# Shaping a minibinder for a cAMP-binding protein

The target is a cAMP-binding protein from the Bacteroidota/Chlorobiota group of bacteria, possibly a single domain of it. The binding site spans helices and loops near its C-terminal end.

Target sequence: MSYIPPLFEKLNSISKLSKGSFEALNSCFEPKSFPKGSNLLVPGEIQKELYFIQKGVQMAFFENSQKLHVMAFTYPPDFCAIPDSFLLQKPSKYSLTCLSDSEVLALSHKDLQGLFLEYRDIETLFRKMTELILAGVLDRQLEMQSENMQERFRSFCARSPHLLQLAPQKYLASYLGIDPTNFSKLINSIKI

Starting binder, 92 residues: SDELVEEAFQRLYSALERAKSGEEAAQRRALDTIFDFVLFIIDRKSPAASEALDRAIEAVKDLIRAADPSKTEYISRLKMFLFLLREIRAGQ

Co-folded model of the target and the binder:
Amino acid sequence: MSYIPPLFEKLNSISKLSKGSFEALNSCFEPKSFPKGSNLLVPGEIQKELYFIQKGVQMAFFENSQKLHVMAFTYPPDFCAIPDSFLLQKPSKYSLTCLSDSEVLALSHKDLQGLFLEYRDIETLFRKMTELILAGVLDRQLEMQSENMQERFRSFCARSPHLLQLAPQKYLASYLGIDPTNFSKLINSIKI
Amino acid sequence: SDELVEEAFQRLYSALERAKSGEEAAQRRALDTIFDFVLFIIDRKSPAASEALDRAIEAVKDLIRAADPSKTEYISRLKMFLFLLREIRAGQ
């Protein structure tokens, strides 16, 4: 069998695990399916499971009485979580919703804690994953603070071209911090 | 190789031509095919890739011109891909 599971490829790109450690971690993932529109997490809930995405797009957002703020999109082959809610087991400020029919592998926080007690390389993997998440958060913060609307759209297209197909325009505008009317004008101004 | 680039472009061109019919399934396939072409071409730097990008840009422009103006979401998606193809081309 020459097939390399996407989960293995993703984990190995972050940190190498022994064969035994990978088998133990992999055995804790369970397949789950969620139809479009499913809420994986709502504000006030603690995220009990980490999801590895096999199919579909999810959106993390904060919504108050006045508007919706998209914080992130997730899609294969990546993990789906509100990081502080899952890692620290605290109530989330964010919603996590399936924008499309989604297929995932779910790992409980309880099982992960058990693996940390037994496998040092699994704990190292998750530390490195957290470091990568932090770096990504800082990069996004810099983009939002230092770039204008056109630059943010250009950077987004270069970084995440598949989201152009996968996410509704209104959520793309929110993710980029662009007023929906101005985003429509930006798109409409693209010369043919 | 140059042959793979030509095959990728011909696949794109065929899907875009079919989408001019206005059939919704063909339009969805065209968007998917543009995305596949982008993933194929984004990291390729060669004269063949530059030429294929120029031809792809013209094919997408033609599809936008042929589209029913009331299909605003579809046209917006095509315009976003047009912008992306131009950015990739500029980086050649």

The target's helices present nonpolar Phe153, Cys157, Ala158, Pro161, Leu164 and Ile187, along with polar Arg154, His162, Gln165, Gln169 and Asn188. Its loops add Ala167, Pro168 and the tail from Ile190 to Ile192. The binder meets this surface mainly with helix 4, supported by helices 2 and 3.

Every structure and outcome here is a computed prediction, with no binding measurements behind it. Each round edits the best design so far and is compared with it.

## 1. What does S76G do in helix 4?

Predicted affinity rises sharply. The binder's Ser76 hydrogen-bonds to target Gln169, whereas glycine only grazes Gln169 and Ile187. Nearby, binder Glu73 gains packing against target Pro168 and hydrogen bonding with Gln169. Removing the side chain may let this part of the helix settle more closely. S76G is carried forward.

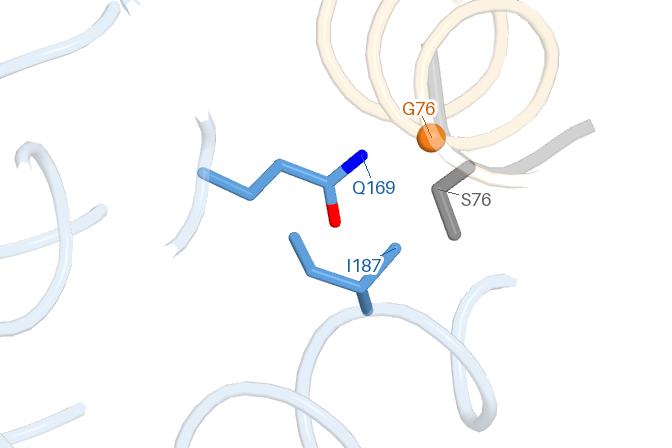
S76G beside target Gln169 and Ile187, with the old side chain in gray, the new residue in orange and the target's residues in blue. Only one of the repeated predictions is pictured each time, with dashes for its possible hydrogen bonds; the text goes by what most predictions agree on, which may be fewer bonds.

## 2. How does L84F fare in helix 4?

The modelled interaction gets much weaker. The binder's Leu84 rests against target Cys157, while the phenylalanine variant cannot be placed reliably on the target. A rigid ring may be too bulky for this spot. Leu84 stays.

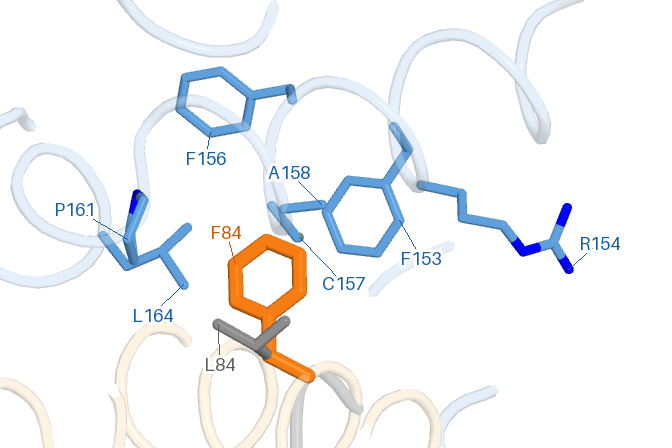
L84F overlaid on the earlier design's pose, near target Cys157, Pro161 and Leu164.

## 3. What follows from E87W in helix 4?

This replacement is predicted to weaken binding greatly. The binder's Glu87 lies against target Arg154 and forms a salt bridge with it. Tryptophan touches target Ala158 instead, and binder Asp32 loses its hydrogen bond to target Gln165. The new nonpolar contact seems a poor trade for paired charges, so Glu87 remains.

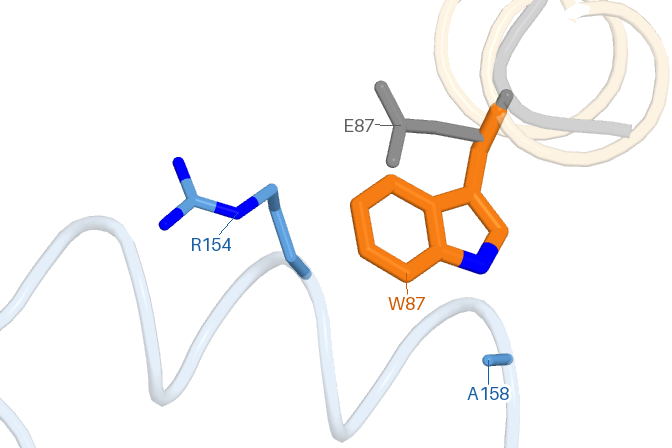
E87W with target Arg154 and Ala158.

## 4. What happens with F81I in helix 4?

Predicted affinity falls. The binder's Phe81 packs against target Leu164 and Gln165, but isoleucine makes no lasting contact, probably because its reach is shorter. Binder Glu73 also loses packing with target Pro168 and Gln169, although binder Lys79 gains a hydrogen bond to the target's Asn188 backbone. Phe81 is kept.

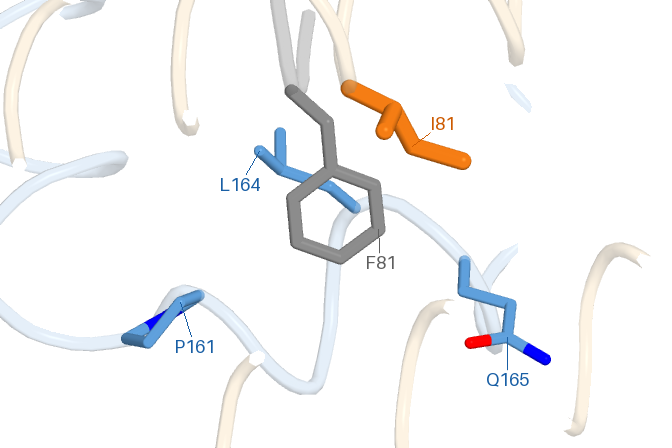
F81I with target Pro161, Leu164 and Gln165.

## 5. What is the effect of R77T in helix 4?

The modelled interaction gets stronger. The binder's Arg77 lies along target Leu164 and Gln165 and hydrogen-bonds to the backbone of Gln165 and Ala167. Threonine still touches Gln165 and hydrogen-bonds to Gln169, suggesting that a compact polar side chain fits well between these glutamines.

Elsewhere, binder Leu31 takes over from Phe35 against target Gln165, binder Lys79 bonds to the target's Asn188 backbone, and binder Glu73 leaves target Pro168. R77T joins S76G.

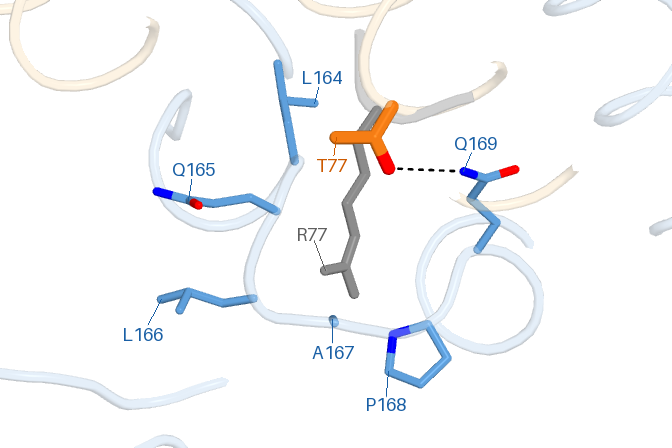
R77T with target Leu164, Gln165, Ala167 and Gln169.

## 6. How does the design respond to M80F in helix 4?

Predicted affinity falls steeply. The binder's Met80 nestles among target Phe153, Leu164, Gln169 and Ile187, and with phenylalanine no dependable bound arrangement emerges. Flexible methionine can probably follow contours that a flat ring cannot. Met80 stays.

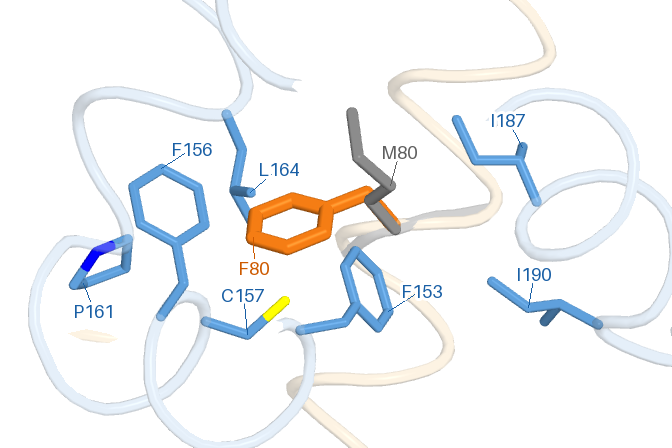
M80F overlaid on the earlier design's pose, among target Phe153, Leu164 and Ile187.

## 7. What does F35M do in helix 2?

Predicted affinity is essentially unchanged. The binder's Phe35 covers target Pro161 and His162. Methionine keeps only His162, which binder Leu39 now touches too, perhaps making up the difference. The replacement is not adopted.

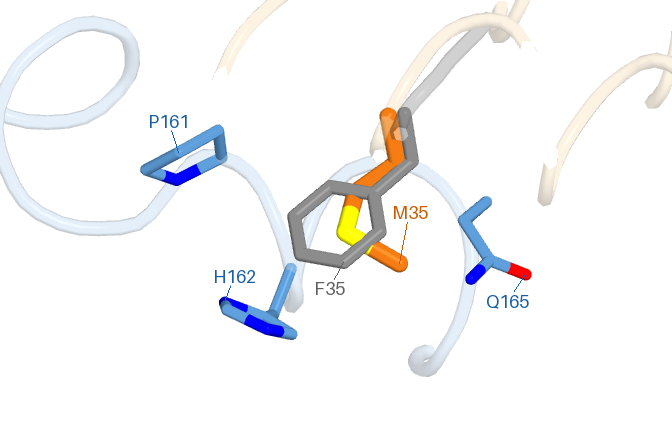
F35M with target Pro161, His162 and Gln165.

## 8. What comes of L84R in helix 4?

It is predicted to weaken binding. The binder's Leu84 sits against target Cys157 and Pro161, whereas arginine contacts Ala158 and hydrogen-bonds to its backbone. Binder Met80 trades target Ile187 for Cys157, binder Phe83 loses target Phe153, and binder Phe35 gains target Gln165.

Together with round 2, this suggests that the patch suits a medium-sized nonpolar side chain, with arginine better able to bend aside than phenylalanine. Leu84 is retained.

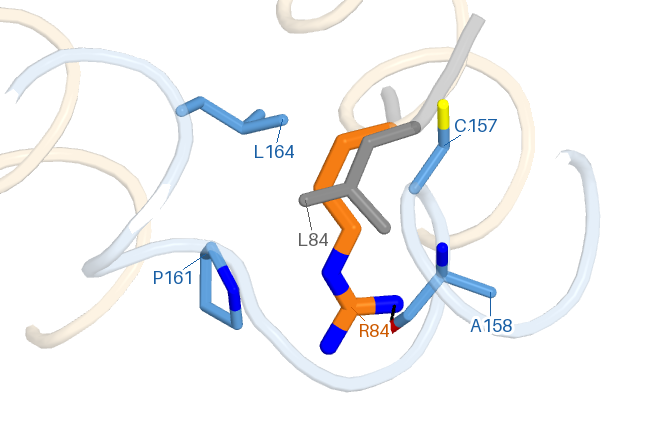
L84R with target Cys157, Ala158 and Pro161.

## 9. How does I64V + K79T fare in helices 3 and 4?

The modelled interaction gets far weaker. The binder's Ile64 touches target Ile192. Its Lys79 runs along target Ile187, Ile190 and Ile192 and hydrogen-bonds to the backbone of Asn188 and Ile190. The variant has no trustworthy placement. Shorter side chains may fail to reach the target's tail, but this round cannot separate the replacements. Neither is kept.

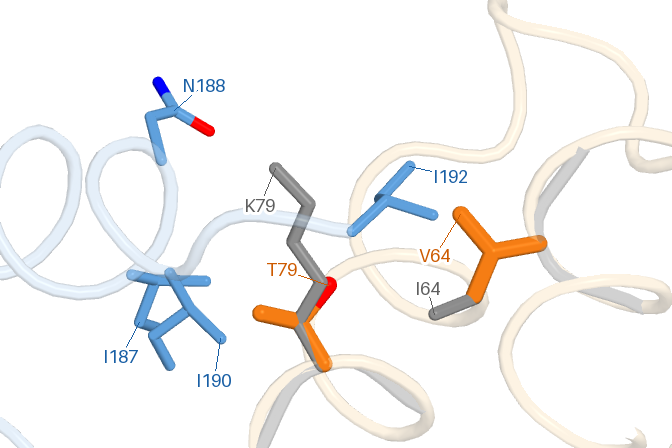
I64V + K79T overlaid on the earlier design's pose, near target Ile187, Asn188, Ile190 and Ile192.

## 10. What happens with R65K in helix 3?

The modelled interaction holds about steady. Both long, positively charged side chains lean on target Ile192, which may explain their similar behavior. Binder Thr77 gains a hydrogen bond to the target's Leu164 backbone without evident benefit. Arg65 stays.

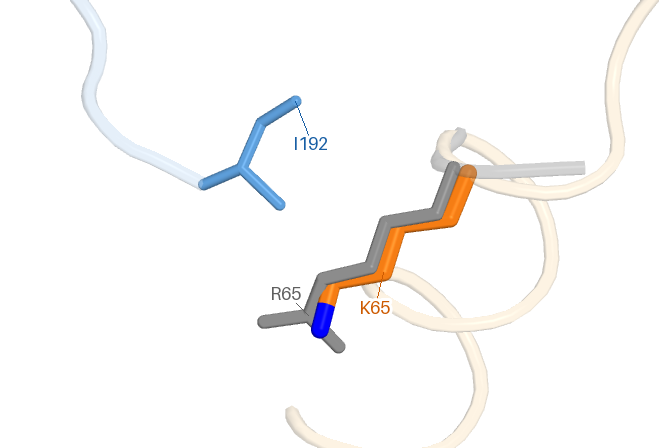
R65K with target Ile192.

## 11. What follows from F35G in helix 2?

Predicted affinity falls. Glycine hardly reaches target Pro161 and His162, which the binder's Phe35 covers. Binder Asp32 and Asp36 gain hydrogen bonds to His162, and binder Leu39 meets Pro161. However, the Asp32 backbone loses its bond to target Gln165, and binder Lys79 and Phe83 lose target Ile187 and Cys157, respectively.

Since methionine is tolerated, the cost may come from having no side chain at all, or from glycine loosening the helix here. F35G is set aside.

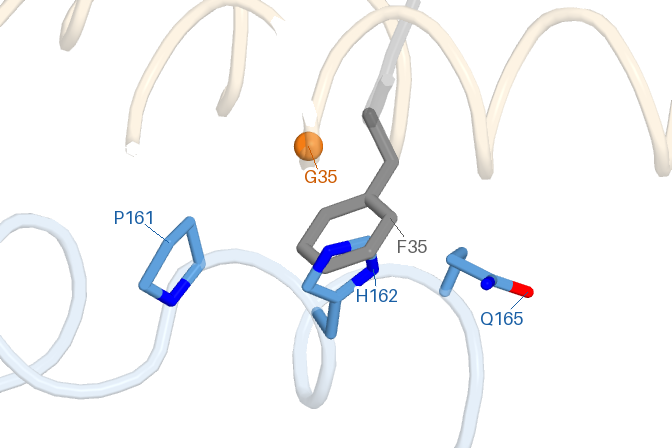
F35G with target Pro161, His162 and Gln165.

## 12. What is the effect of K79E in helix 4?

Binding is predicted to weaken greatly, and the variant's position on the target is uncertain. The binder's Lys79 lays its hydrocarbon stem along the target's isoleucines and donates hydrogen bonds to the backbone of Asn188 and Ile190. Glutamate is shorter and cannot donate such bonds when charged, a likely reason for the loss. Lys79 remains.

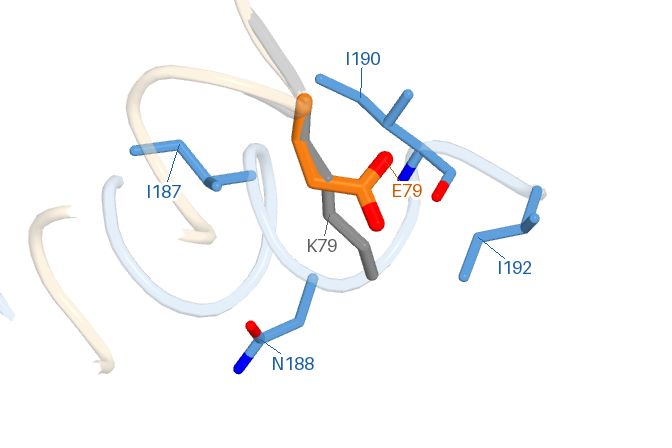
K79E overlaid on the earlier design's pose, near target Ile187, Asn188, Ile190 and Ile192.

## 13. What does D32S do in helix 2?

Predicted affinity stays about level. The binder's Asp32 hydrogen-bonds to target Gln165 through both side chain and backbone, while serine only brushes it. These bonds may add little because water can satisfy the same groups. The best design so far keeps Asp32.

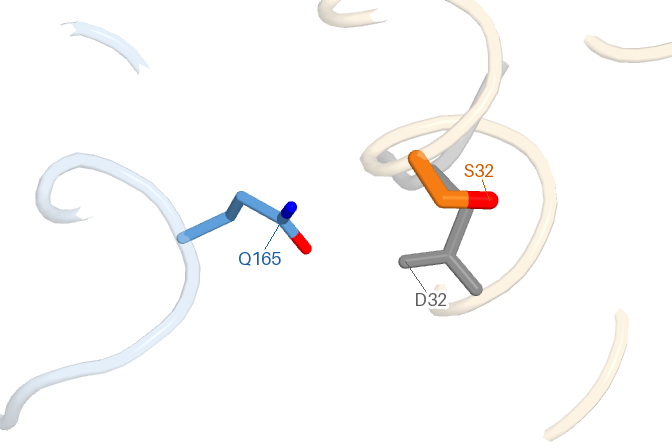
D32S with target Gln165.

## 14. What comes of F35V + I42R in helix 2?

The pair is predicted to strengthen binding. At binder position 35, valine keeps phenylalanine's contact with target His162 but gives up Pro161. The binder's Ile42 has no persistent target contact, whereas arginine reaches the target's Ala158 backbone with a hydrogen bond. The backbone of binder Asp32 loses its bond to target Gln165.

Arginine's reach and valine's smaller size could each contribute, but neither replacement is tested alone. Both are carried forward.

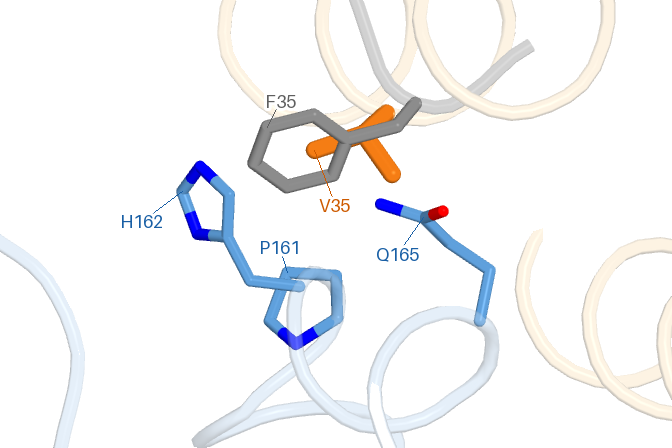
F35V with target Pro161, His162 and Gln165.

## 15. How does L31S fare in helix 2?

There is little change in the modelled interaction. Leucine and serine both touch target Gln165, so this contact does not seem to need a large nonpolar group. Binder Val35 picks up target Pro161, and binder Thr77 bonds to the target's Leu164 backbone, with no clear net gain. Leu31 stays.

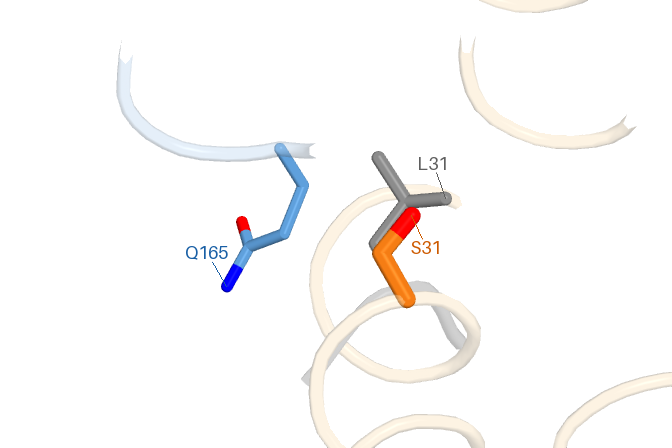
L31S with target Gln165.

## 16. What happens with K79H in helix 4?

Predicted affinity falls sharply. The binder's Lys79 spans target Ile187, Ile190 and Ile192 and bonds to the Ile190 backbone, while the histidine variant yields no reliable complex. Like glutamate and threonine, histidine lacks lysine's long, flexible reach and dependable positive charge, either of which may matter. Lys79 is kept.

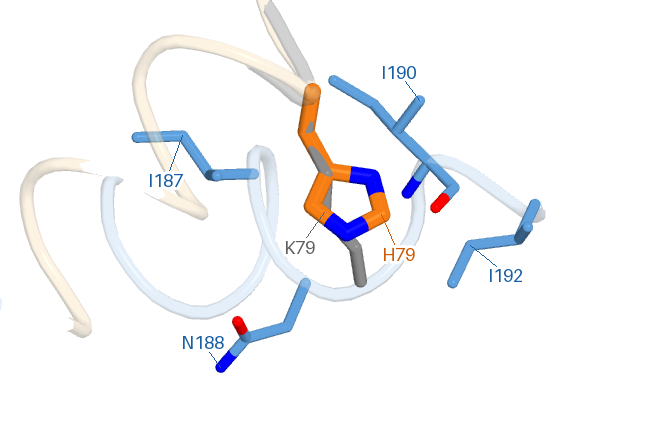
K79H overlaid on the earlier design's pose, near target Ile187, Asn188, Ile190 and Ile192.

## The resulting design

The best design overall carries F35V + I42R + S76G + R77T, and its predicted affinity is far above that of the starting binder.

Final sequence: SDELVEEAFQRLYSALERAKSGEEAAQRRALDTIVDFVLFIRDRKSPAASEALDRAIEAVKDLIRAADPSKTEYIGTLKMFLFLLREIRAGQ

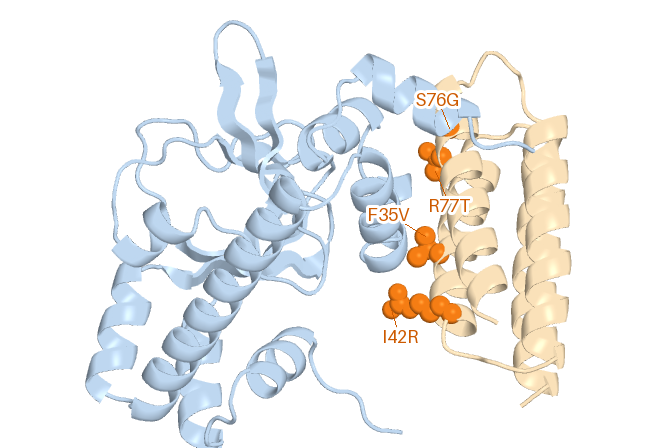
The whole final complex, with the target in pale blue, the binder in pale orange and the side chains that differ from the start as orange spheres.

## What this target wants from a binder

The predictions favor an interface carried by binder helix 4, with closely fitted nonpolar side chains: flexible Met80, aromatic Phe81 and medium-sized Leu84. Phe83 packs alongside them, though it is never varied. Around this core, they favor Lys79 reaching the target's tail and Glu87 pairing with target Arg154. Small residues do well earlier in the helix, with Gly76 and Thr77 near target Gln169.

On binder helix 2, the favored combination is Val35 against target His162 with Arg42 reaching the target's Ala158 backbone. Binder positions 31 and 32 tolerate serine, and position 65 in helix 3 tolerates lysine.

The predictions argue against phenylalanine at binder position 80 or 84, arginine at 84, isoleucine at 81, glycine at 35, shorter substitutes for Lys79, and trading the Glu87 salt bridge for a bulky aromatic contact.